Side-chain swaps in a nanobody designed against a PqqD family protein

The target is a bacterial PqqD family protein: MEQYPLKSKDTAHRTLGEEAVVVNFQSSFFYHLNPVGTFIWEHCDGEHTVAQIAAALTAEYQVTTQEAAQDCRQFIGELVTEGLLNWRSPRES

The starting nanobody, numbered sequentially along its chain: QVQLVESGGGLVQAGGSLRLSCAASGSISRVNDRGWYRQAPGKQRELVATINTGGIEKYADSVKGRFTISRDNAKNTVYLQMNSLKPEDTAVYYCRHTESREFVSIEYWGQGTQVTVSS

Computed backbone of the complex, before any changes:
């Protein structure tokens, strides 16, 4: 089942250069993303599956397909747990 | 997620001492940096002291020699021993906990504890 990560409405973010800062309005916790994390975060728009984000990561950085898939799943899952991302339902074909 | 609870604040006369505690709970990384910040009315929040996982301590110049930060990793607690307190130390003291992960660094804050130093 393909899932589309989407930035939560309960967050604000700003990107300066290659790094983003995200704030969760409910907790007021701050999340400082490095360039790879920011790249993944910026693709979490509800229009990309996790697999598509991993493919984009492989195209941008020197990582294997398997590493990119594992990194994206783990990182996106962490951000969902922190309330920064939600899962969007798959589109009907 | 990490939750922080500060305690140990209160009212004390100038020259006195207080010990602040900040207990962390939840999913806590073994590699974390801890610190104390303070904010007096009408002023910006300022650094007081930090301690990293390796035990390296740093202090604001205004508190050197009077304040000591320490940590008890078994209790996930950081302390601030405040000696020779001055009225200028009056502020809300906040505990900070920072965890670095592969793609994100997460900054957690406590709710604050009031320290009031009377002359």

All structures and binding effects here are model predictions, and none is an experimental finding.

Trial 1. The swap is isoleucine 106 to leucine, in the binder's CDR3 loop. Ile106 rests against Tyr31, on a strand of the target. Against the running best, which is the starting design, the variant loses on predicted affinity. It has no reliable pose, so its contacts are unknown. Isoleucine branches next to the backbone and favors an extended chain more than leucine does, which may matter here.

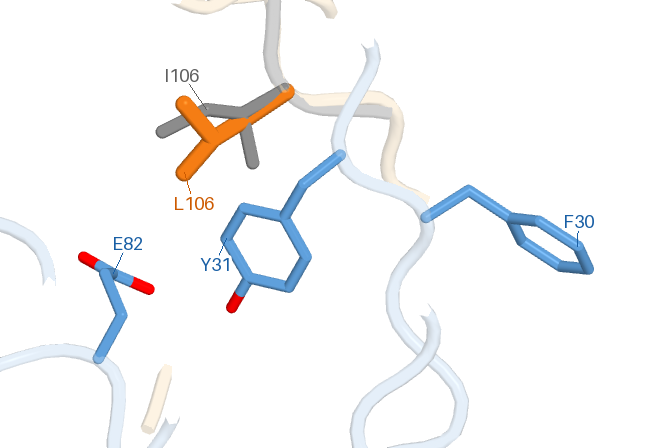
Isoleucine 106 to leucine near the target's Phe30, Tyr31 and Glu82, with the old side chain gray, the new one orange and target residues blue. In every panel, a dashed line is a polar contact in that particular model; the discussion ignores those that don't recur across predictions.

Trial 2. Next is phenylalanine 103 to histidine, also in CDR3. Phe103 makes a backbone-to-backbone hydrogen bond with the target's Asn34, and packs against that loop residue and the helix residues Val36, Gly37, Asp71 and Phe75. The variant is a drop, predicted to bind worse. His103 keeps the backbone bond and adds a hydrogen bond to Asn34, but loses touch with Asp71. A smaller, polar ring probably suits this largely nonpolar site less well.

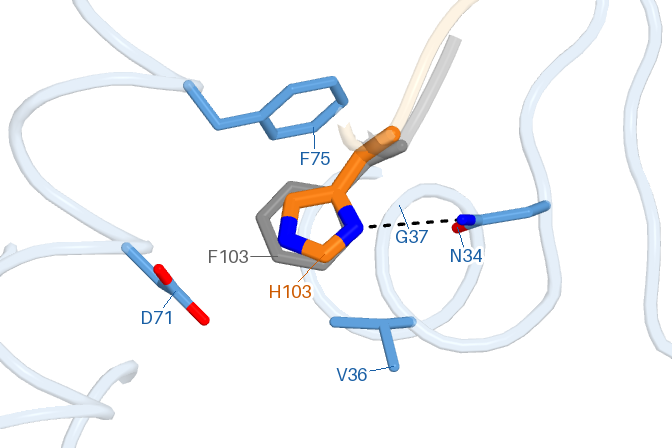
Phenylalanine 103 to histidine, with the target's Asn34, Val36, Gly37, Asp71 and Phe75.

Trial 3. This one changes glutamate 99 to aspartate. The binder's Glu99 is in CDR3 but has no lasting contact with the target. The variant's affinity is estimated to be close to that of the running best. Asp99 makes no lasting contact either, so shortening the side chain while keeping its charge seems to matter little. Glu99 stays.

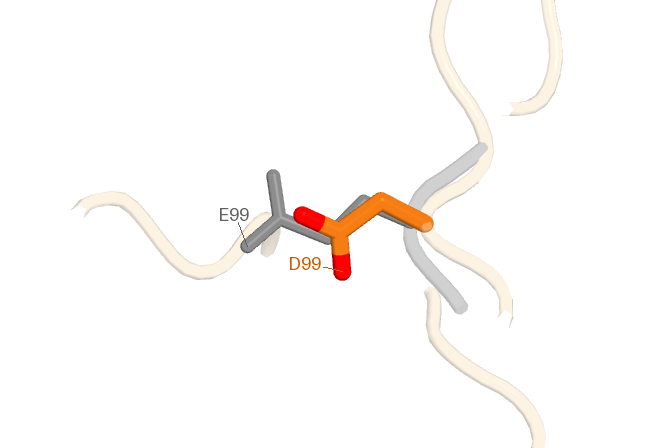
Glutamate 99 to aspartate, with no target residue near enough to draw.

Trial 4. The swap is phenylalanine 103 to leucine, replacing the ring that lies between the target's Val36 and Phe75. With leucine, the binder likely ranks far below the running best. The variant cannot be placed on the target with confidence. Leucine is nonpolar too, so greasiness alone seems insufficient, and the ring's reach and flat shape may count.

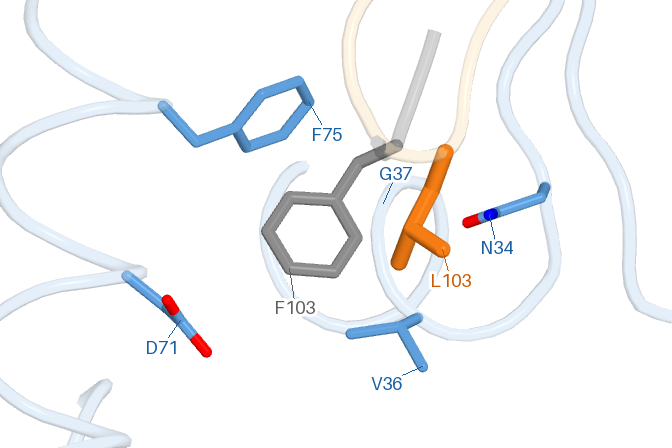
Phenylalanine 103 to leucine, overlaid on the earlier design's pose, with the target's Asn34, Val36, Gly37, Asp71 and Phe75.

Trial 5. Now phenylalanine 103 goes to tryptophan, putting a larger aromatic group where Phe103 meets the target's Asn34, Val36, Gly37, Asp71 and Phe75. Assessed against the target, this variant shows a large loss in predicted affinity. No trustworthy pose emerges. The double ring may be too bulky for the site, though there are no contacts to check that against.

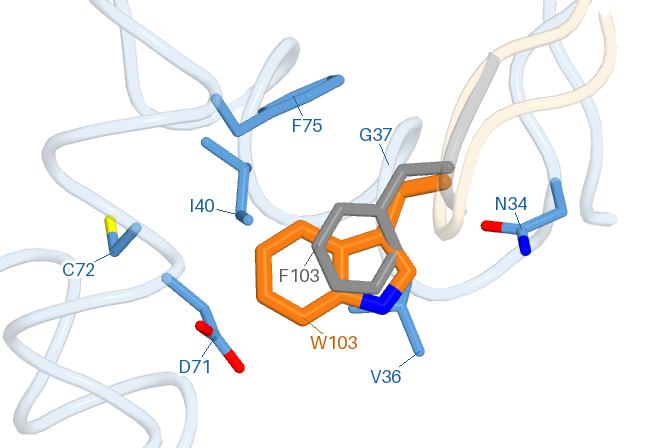
Phenylalanine 103 to tryptophan, with target residues including Val36, Ile40, Asp71, Cys72 and Phe75.

Trial 6. The swap is arginine 101 to glycine, in CDR3. Arg101 only grazes Glu78, on a target helix. With glycine, the modelled complex seems more loosely bound. Its pose is uncertain, and such a light contact hardly explains the loss. Removing a positive charge near an acidic residue could contribute, as could a floppier loop.

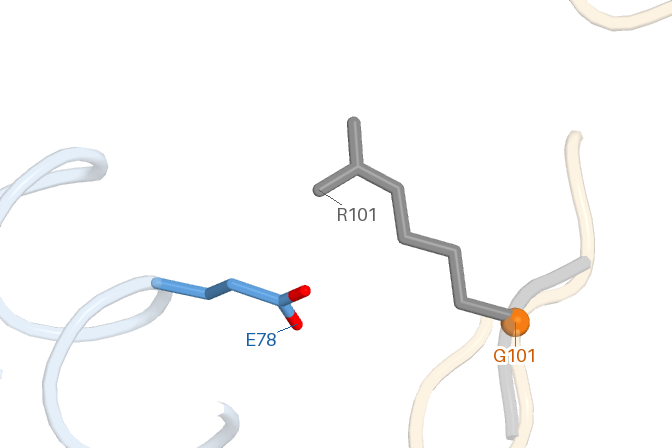
Arginine 101 to glycine, with the target's Glu78.

Trial 7. Here isoleucine 106 goes to tryptophan, enlarging the side chain that sits on the target's Tyr31. Against the running best, the variant loses on predicted affinity. Trp106 keeps Tyr31 and reaches the target's Glu82, while the binder's Arg101, Phe103 and Val104 gain packing on Glu78, Ile40 and Leu79, respectively. However, the binder's Glu107 loses its packing on the target's Phe30 and its hydrogen bond to His32. Those losses may outweigh the gains. As with leucine, giving up isoleucine's branching could also unsettle this stretch.

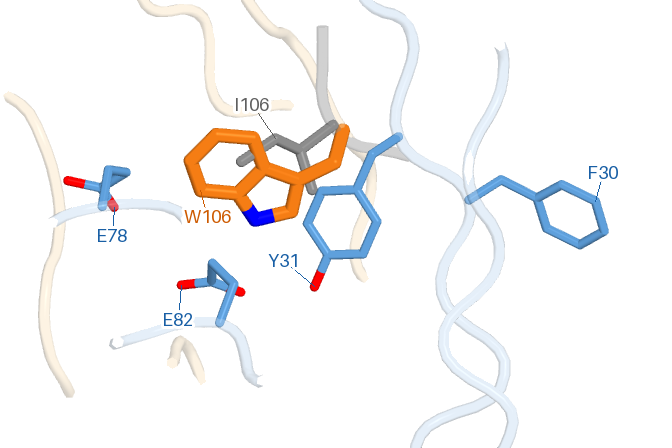
Isoleucine 106 to tryptophan, with the target's Phe30, Tyr31, Glu78 and Glu82.

Trial 8. The swap is serine 105 to glycine. The backbone of this CDR3 residue hydrogen-bonds to the backbone of His32, on the target's strand. The variant is a drop, expected to bind far worse. Where it would sit is unclear. Glycine can make the same bond in principle, but its flexibility probably makes it costlier to hold the loop extended along the strand.

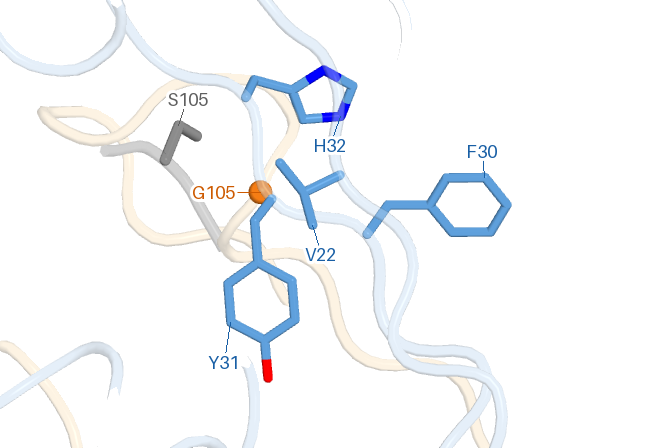
Serine 105 to glycine, overlaid on the earlier design's pose, with the target's Val22, Phe30, Tyr31 and His32.

Trial 9. This time phenylalanine 103 goes to methionine, so a flexible chain replaces the ring that touches the target's Val36, Gly37, Asp71 and Phe75. The variant's affinity is estimated to be lower than that of the running best, though with some doubt. Met103 keeps all of phenylalanine's contacts and adds the target's Ile40, so the contacts don't explain a loss. Methionine may adapt to the site but pay for being held still. Phe103 stays.

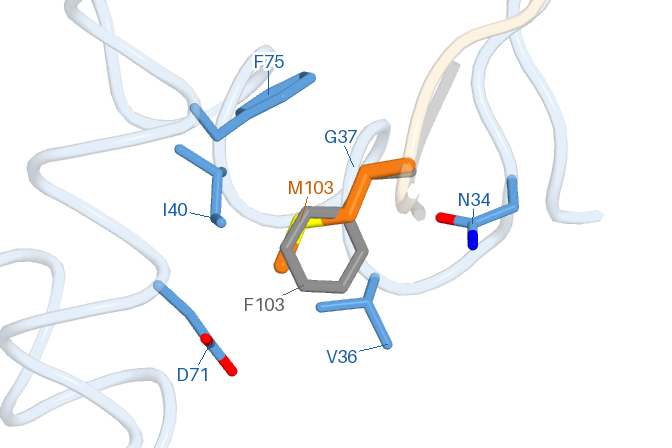
Phenylalanine 103 to methionine, with the target's Asn34, Val36, Gly37, Ile40, Asp71 and Phe75.

Trial 10. The swap is tyrosine 108 to isoleucine, at the end of CDR3. Tyr108 leans on Phe29, a strand residue of the target. With isoleucine, the binder likely ranks above the running best, and the swap is carried forward. Ile108 packs on the same Phe29, so no new partner accounts for the gain. A compact, branched side chain may fit that ring better or help keep the backbone extended.

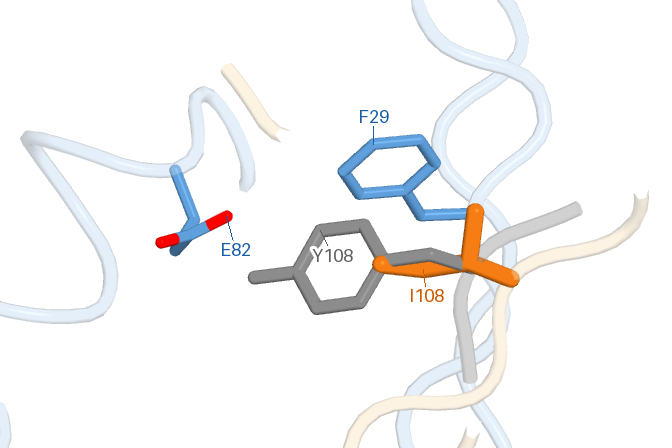
Tyrosine 108 to isoleucine, with the target's Phe29 and Glu82.

Trial 11. Phenylalanine 103 to tryptophan is tried on the design carrying Ile108. Phe103 still bonds to the backbone of the target's Asn34 and lies among Val36, Gly37, Asp71 and Phe75. Assessed against the target, the variant shows a large loss in predicted affinity. This time there is a usable pose, and Trp103 has the same partners as Phe103. The contacts give no explanation, though a strained fit of the larger ring would agree with both tryptophan results.

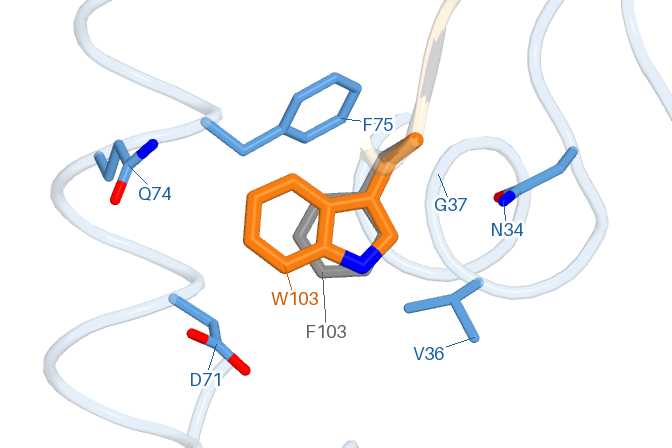
Phenylalanine 103 to tryptophan, with the target's Asn34, Val36, Gly37, Asp71, Gln74 and Phe75.

Trial 12. The swap is arginine 101 to serine. In the current running best, Arg101 packs against the target's Glu78 and forms salt bridges with Glu78 and Glu82. With serine, the modelled complex seems more loosely bound. Ser101 hydrogen-bonds to Glu78, but the packing and salt bridges are gone. A short, neutral side chain is probably a poor substitute for a long, positive one on this acidic helix face.

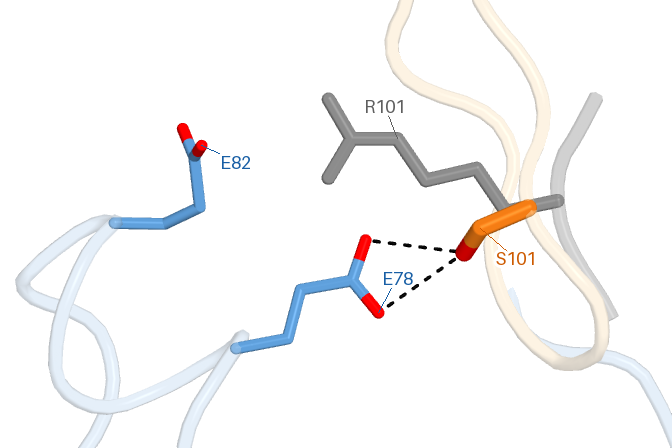
Arginine 101 to serine, with the target's Glu78 and Glu82.

Trial 13. Next, arginine 101 goes to glutamine, which keeps much of the length but not the charge that pairs with the target's Glu78 and Glu82. Against the running best, the variant loses on predicted affinity. Gln101 merely brushes Glu78. Glycine, serine and glutamine differ in size but are all neutral, so the missing positive charge is the likeliest common cause.

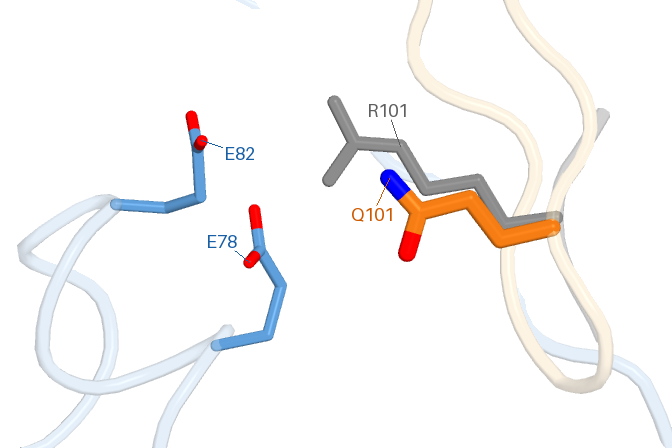
Arginine 101 to glutamine, with the target's Glu78 and Glu82.

Trial 14. The swap is phenylalanine 103 to isoleucine, where the ring sits by the target's Asn34, Val36 and Phe75. The variant is a drop, predicted to bind far worse. It settles into no dependable pose. Isoleucine carries its bulk near the backbone and, like leucine, probably cannot fill the space the ring occupies.

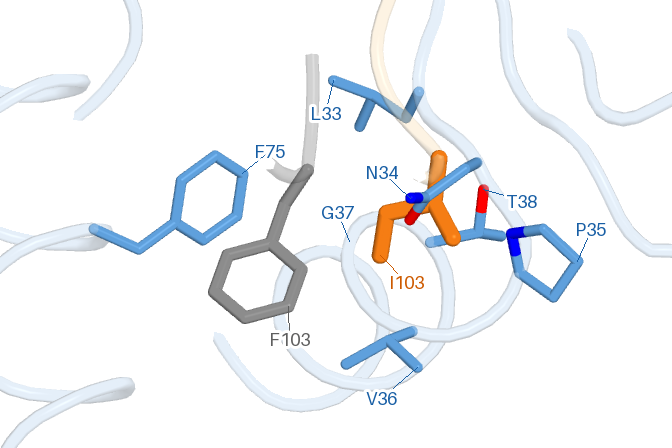
Phenylalanine 103 to isoleucine, overlaid on the earlier design's pose, with target residues including Asn34, Val36, Gly37 and Phe75.

Trial 15. Here valine 104 goes to methionine. This CDR3 side chain nestles against the target's Tyr31 and Leu33 on the strand and Phe75 on a helix. The variant's affinity is estimated to be higher than that of the running best, so Met104 is carried forward with Ile108. It keeps valine's partners and reaches the target's Leu79, and the binder's Ile106 now touches Phe29. The binder's Arg101 loses its salt bridge to Glu82, and Phe103 its contact with Gly37. Fuller packing of the nonpolar patch between strand and helix probably outweighs those losses.

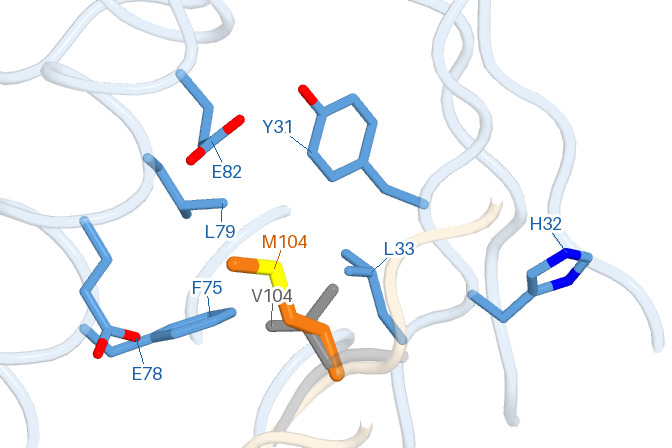
Valine 104 to methionine, with target residues including Tyr31, Leu33, Phe75 and Leu79.

Trial 16. The swap is phenylalanine 103 to valine. Alongside Met104, Phe103 packs on the target's Val36, Asp71 and Phe75 and keeps its backbone bond to Asn34. With valine, the binder likely ranks far below the running best. No convincing pose is found. Valine is shorter still than leucine and probably leaves much of the site empty.

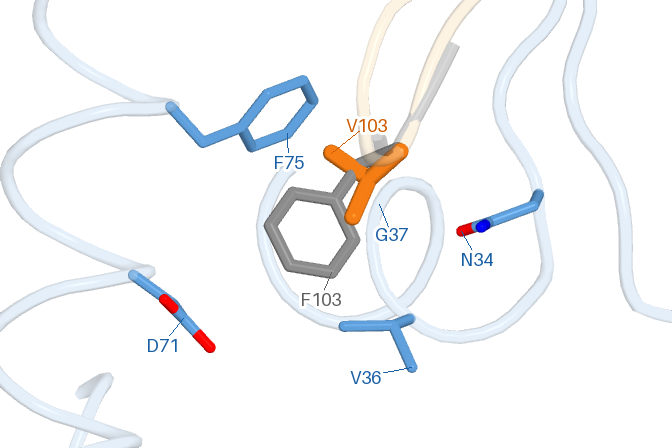
Phenylalanine 103 to valine, with the target's Asn34, Val36, Gly37, Asp71 and Phe75.

Trial 17. Now serine 105 goes to leucine. Ser105 meets the target through its backbone bond to His32. Assessed against the target, the variant shows a gain in predicted affinity and becomes the running best. Leu105 keeps that bond and also packs against His32. The binder's framework residues Gln1 and Val2 pick up the target's Ser27 and Phe29, respectively, while Ile106 lets go of Phe29. Taken with the glycine result, this suggests the position benefits from a side chain that steadies the backbone and covers the histidine.

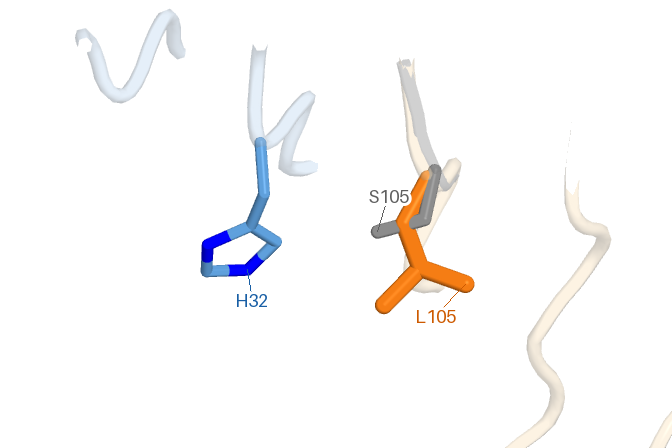
Serine 105 to leucine, with the target's His32.

Trial 18. The swap is glutamate 107 to tryptophan, in CDR3. Glu107 pairs backbones with the target's Phe30, packs on Phe30 and His32, and hydrogen-bonds to His32. With tryptophan, the modelled complex seems far more loosely bound. Trp107 keeps the backbone bond and packing and adds the target's Tyr31, and the binder's Ile106 regains Phe29. But the hydrogen bond to His32 disappears, as does Leu105's packing there. The bulky ring probably costs the histidine its polar partner and crowds the leucine. Glu107 stays.

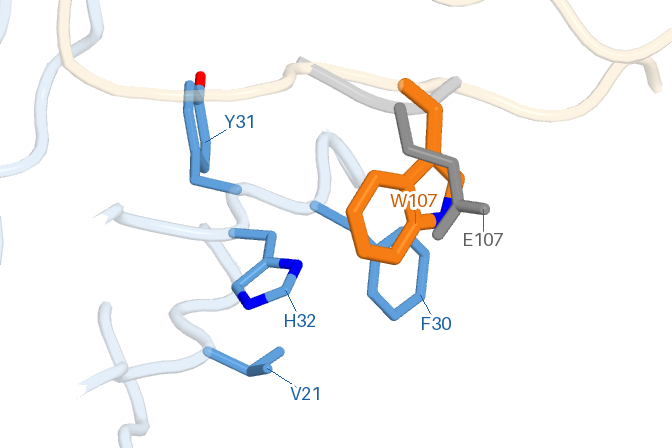
Glutamate 107 to tryptophan, with the target's Val21, Phe30, Tyr31 and His32.

The best design overall comes from trial 17 and combines valine 104 to methionine, serine 105 to leucine and tyrosine 108 to isoleucine. It is predicted to bind far better than the starting design, with a confidently modelled interface.

Its sequence is: QVQLVESGGGLVQAGGSLRLSCAASGSISRVNDRGWYRQAPGKQRELVATINTGGIEKYADSVKGRFTISRDNAKNTVYLQMNSLKPEDTAVYYCRHTESREFMLIEIWGQGTQVTVSS

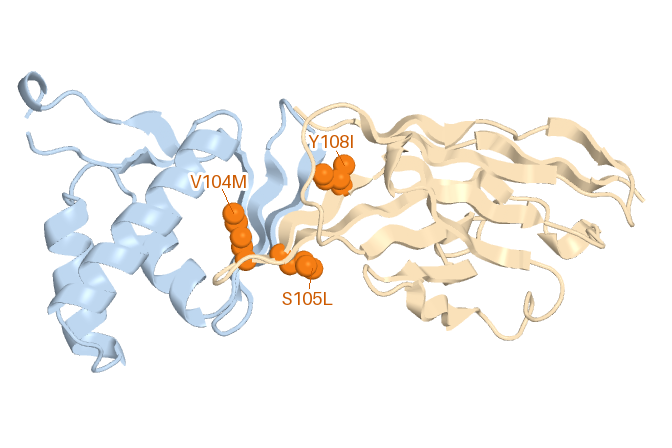
The final complex, with the target pale blue, the binder pale orange and the side chains that differ from the start as orange spheres.

For this target, the predictions favor an extended CDR3 in which binder positions 103, 105 and 107 pair backbones with the target's Asn34, His32 and Phe30. Phenylalanine is preferred at 103: tryptophan, leucine, isoleucine and valine fare far worse, histidine worse, and methionine probably worse. They favor a long nonpolar side chain at 104, with methionine reaching the target's Leu79, and leucine at 105 to cover His32. Isoleucine suits both 106, on the target's Tyr31, and 108, on Phe29. They also favor keeping glutamate at 107 as a polar partner for His32, and arginine at 101 near the target's acidic helix face, although its salt bridges vary between models.

The swaps they disfavor include glycine at 105, neutral residues at 101, leucine at 106 and tryptophan at 106 or 107. Extra contacts alone are no guide to predicted affinity here, particularly when they come at the cost of those around the target's His32.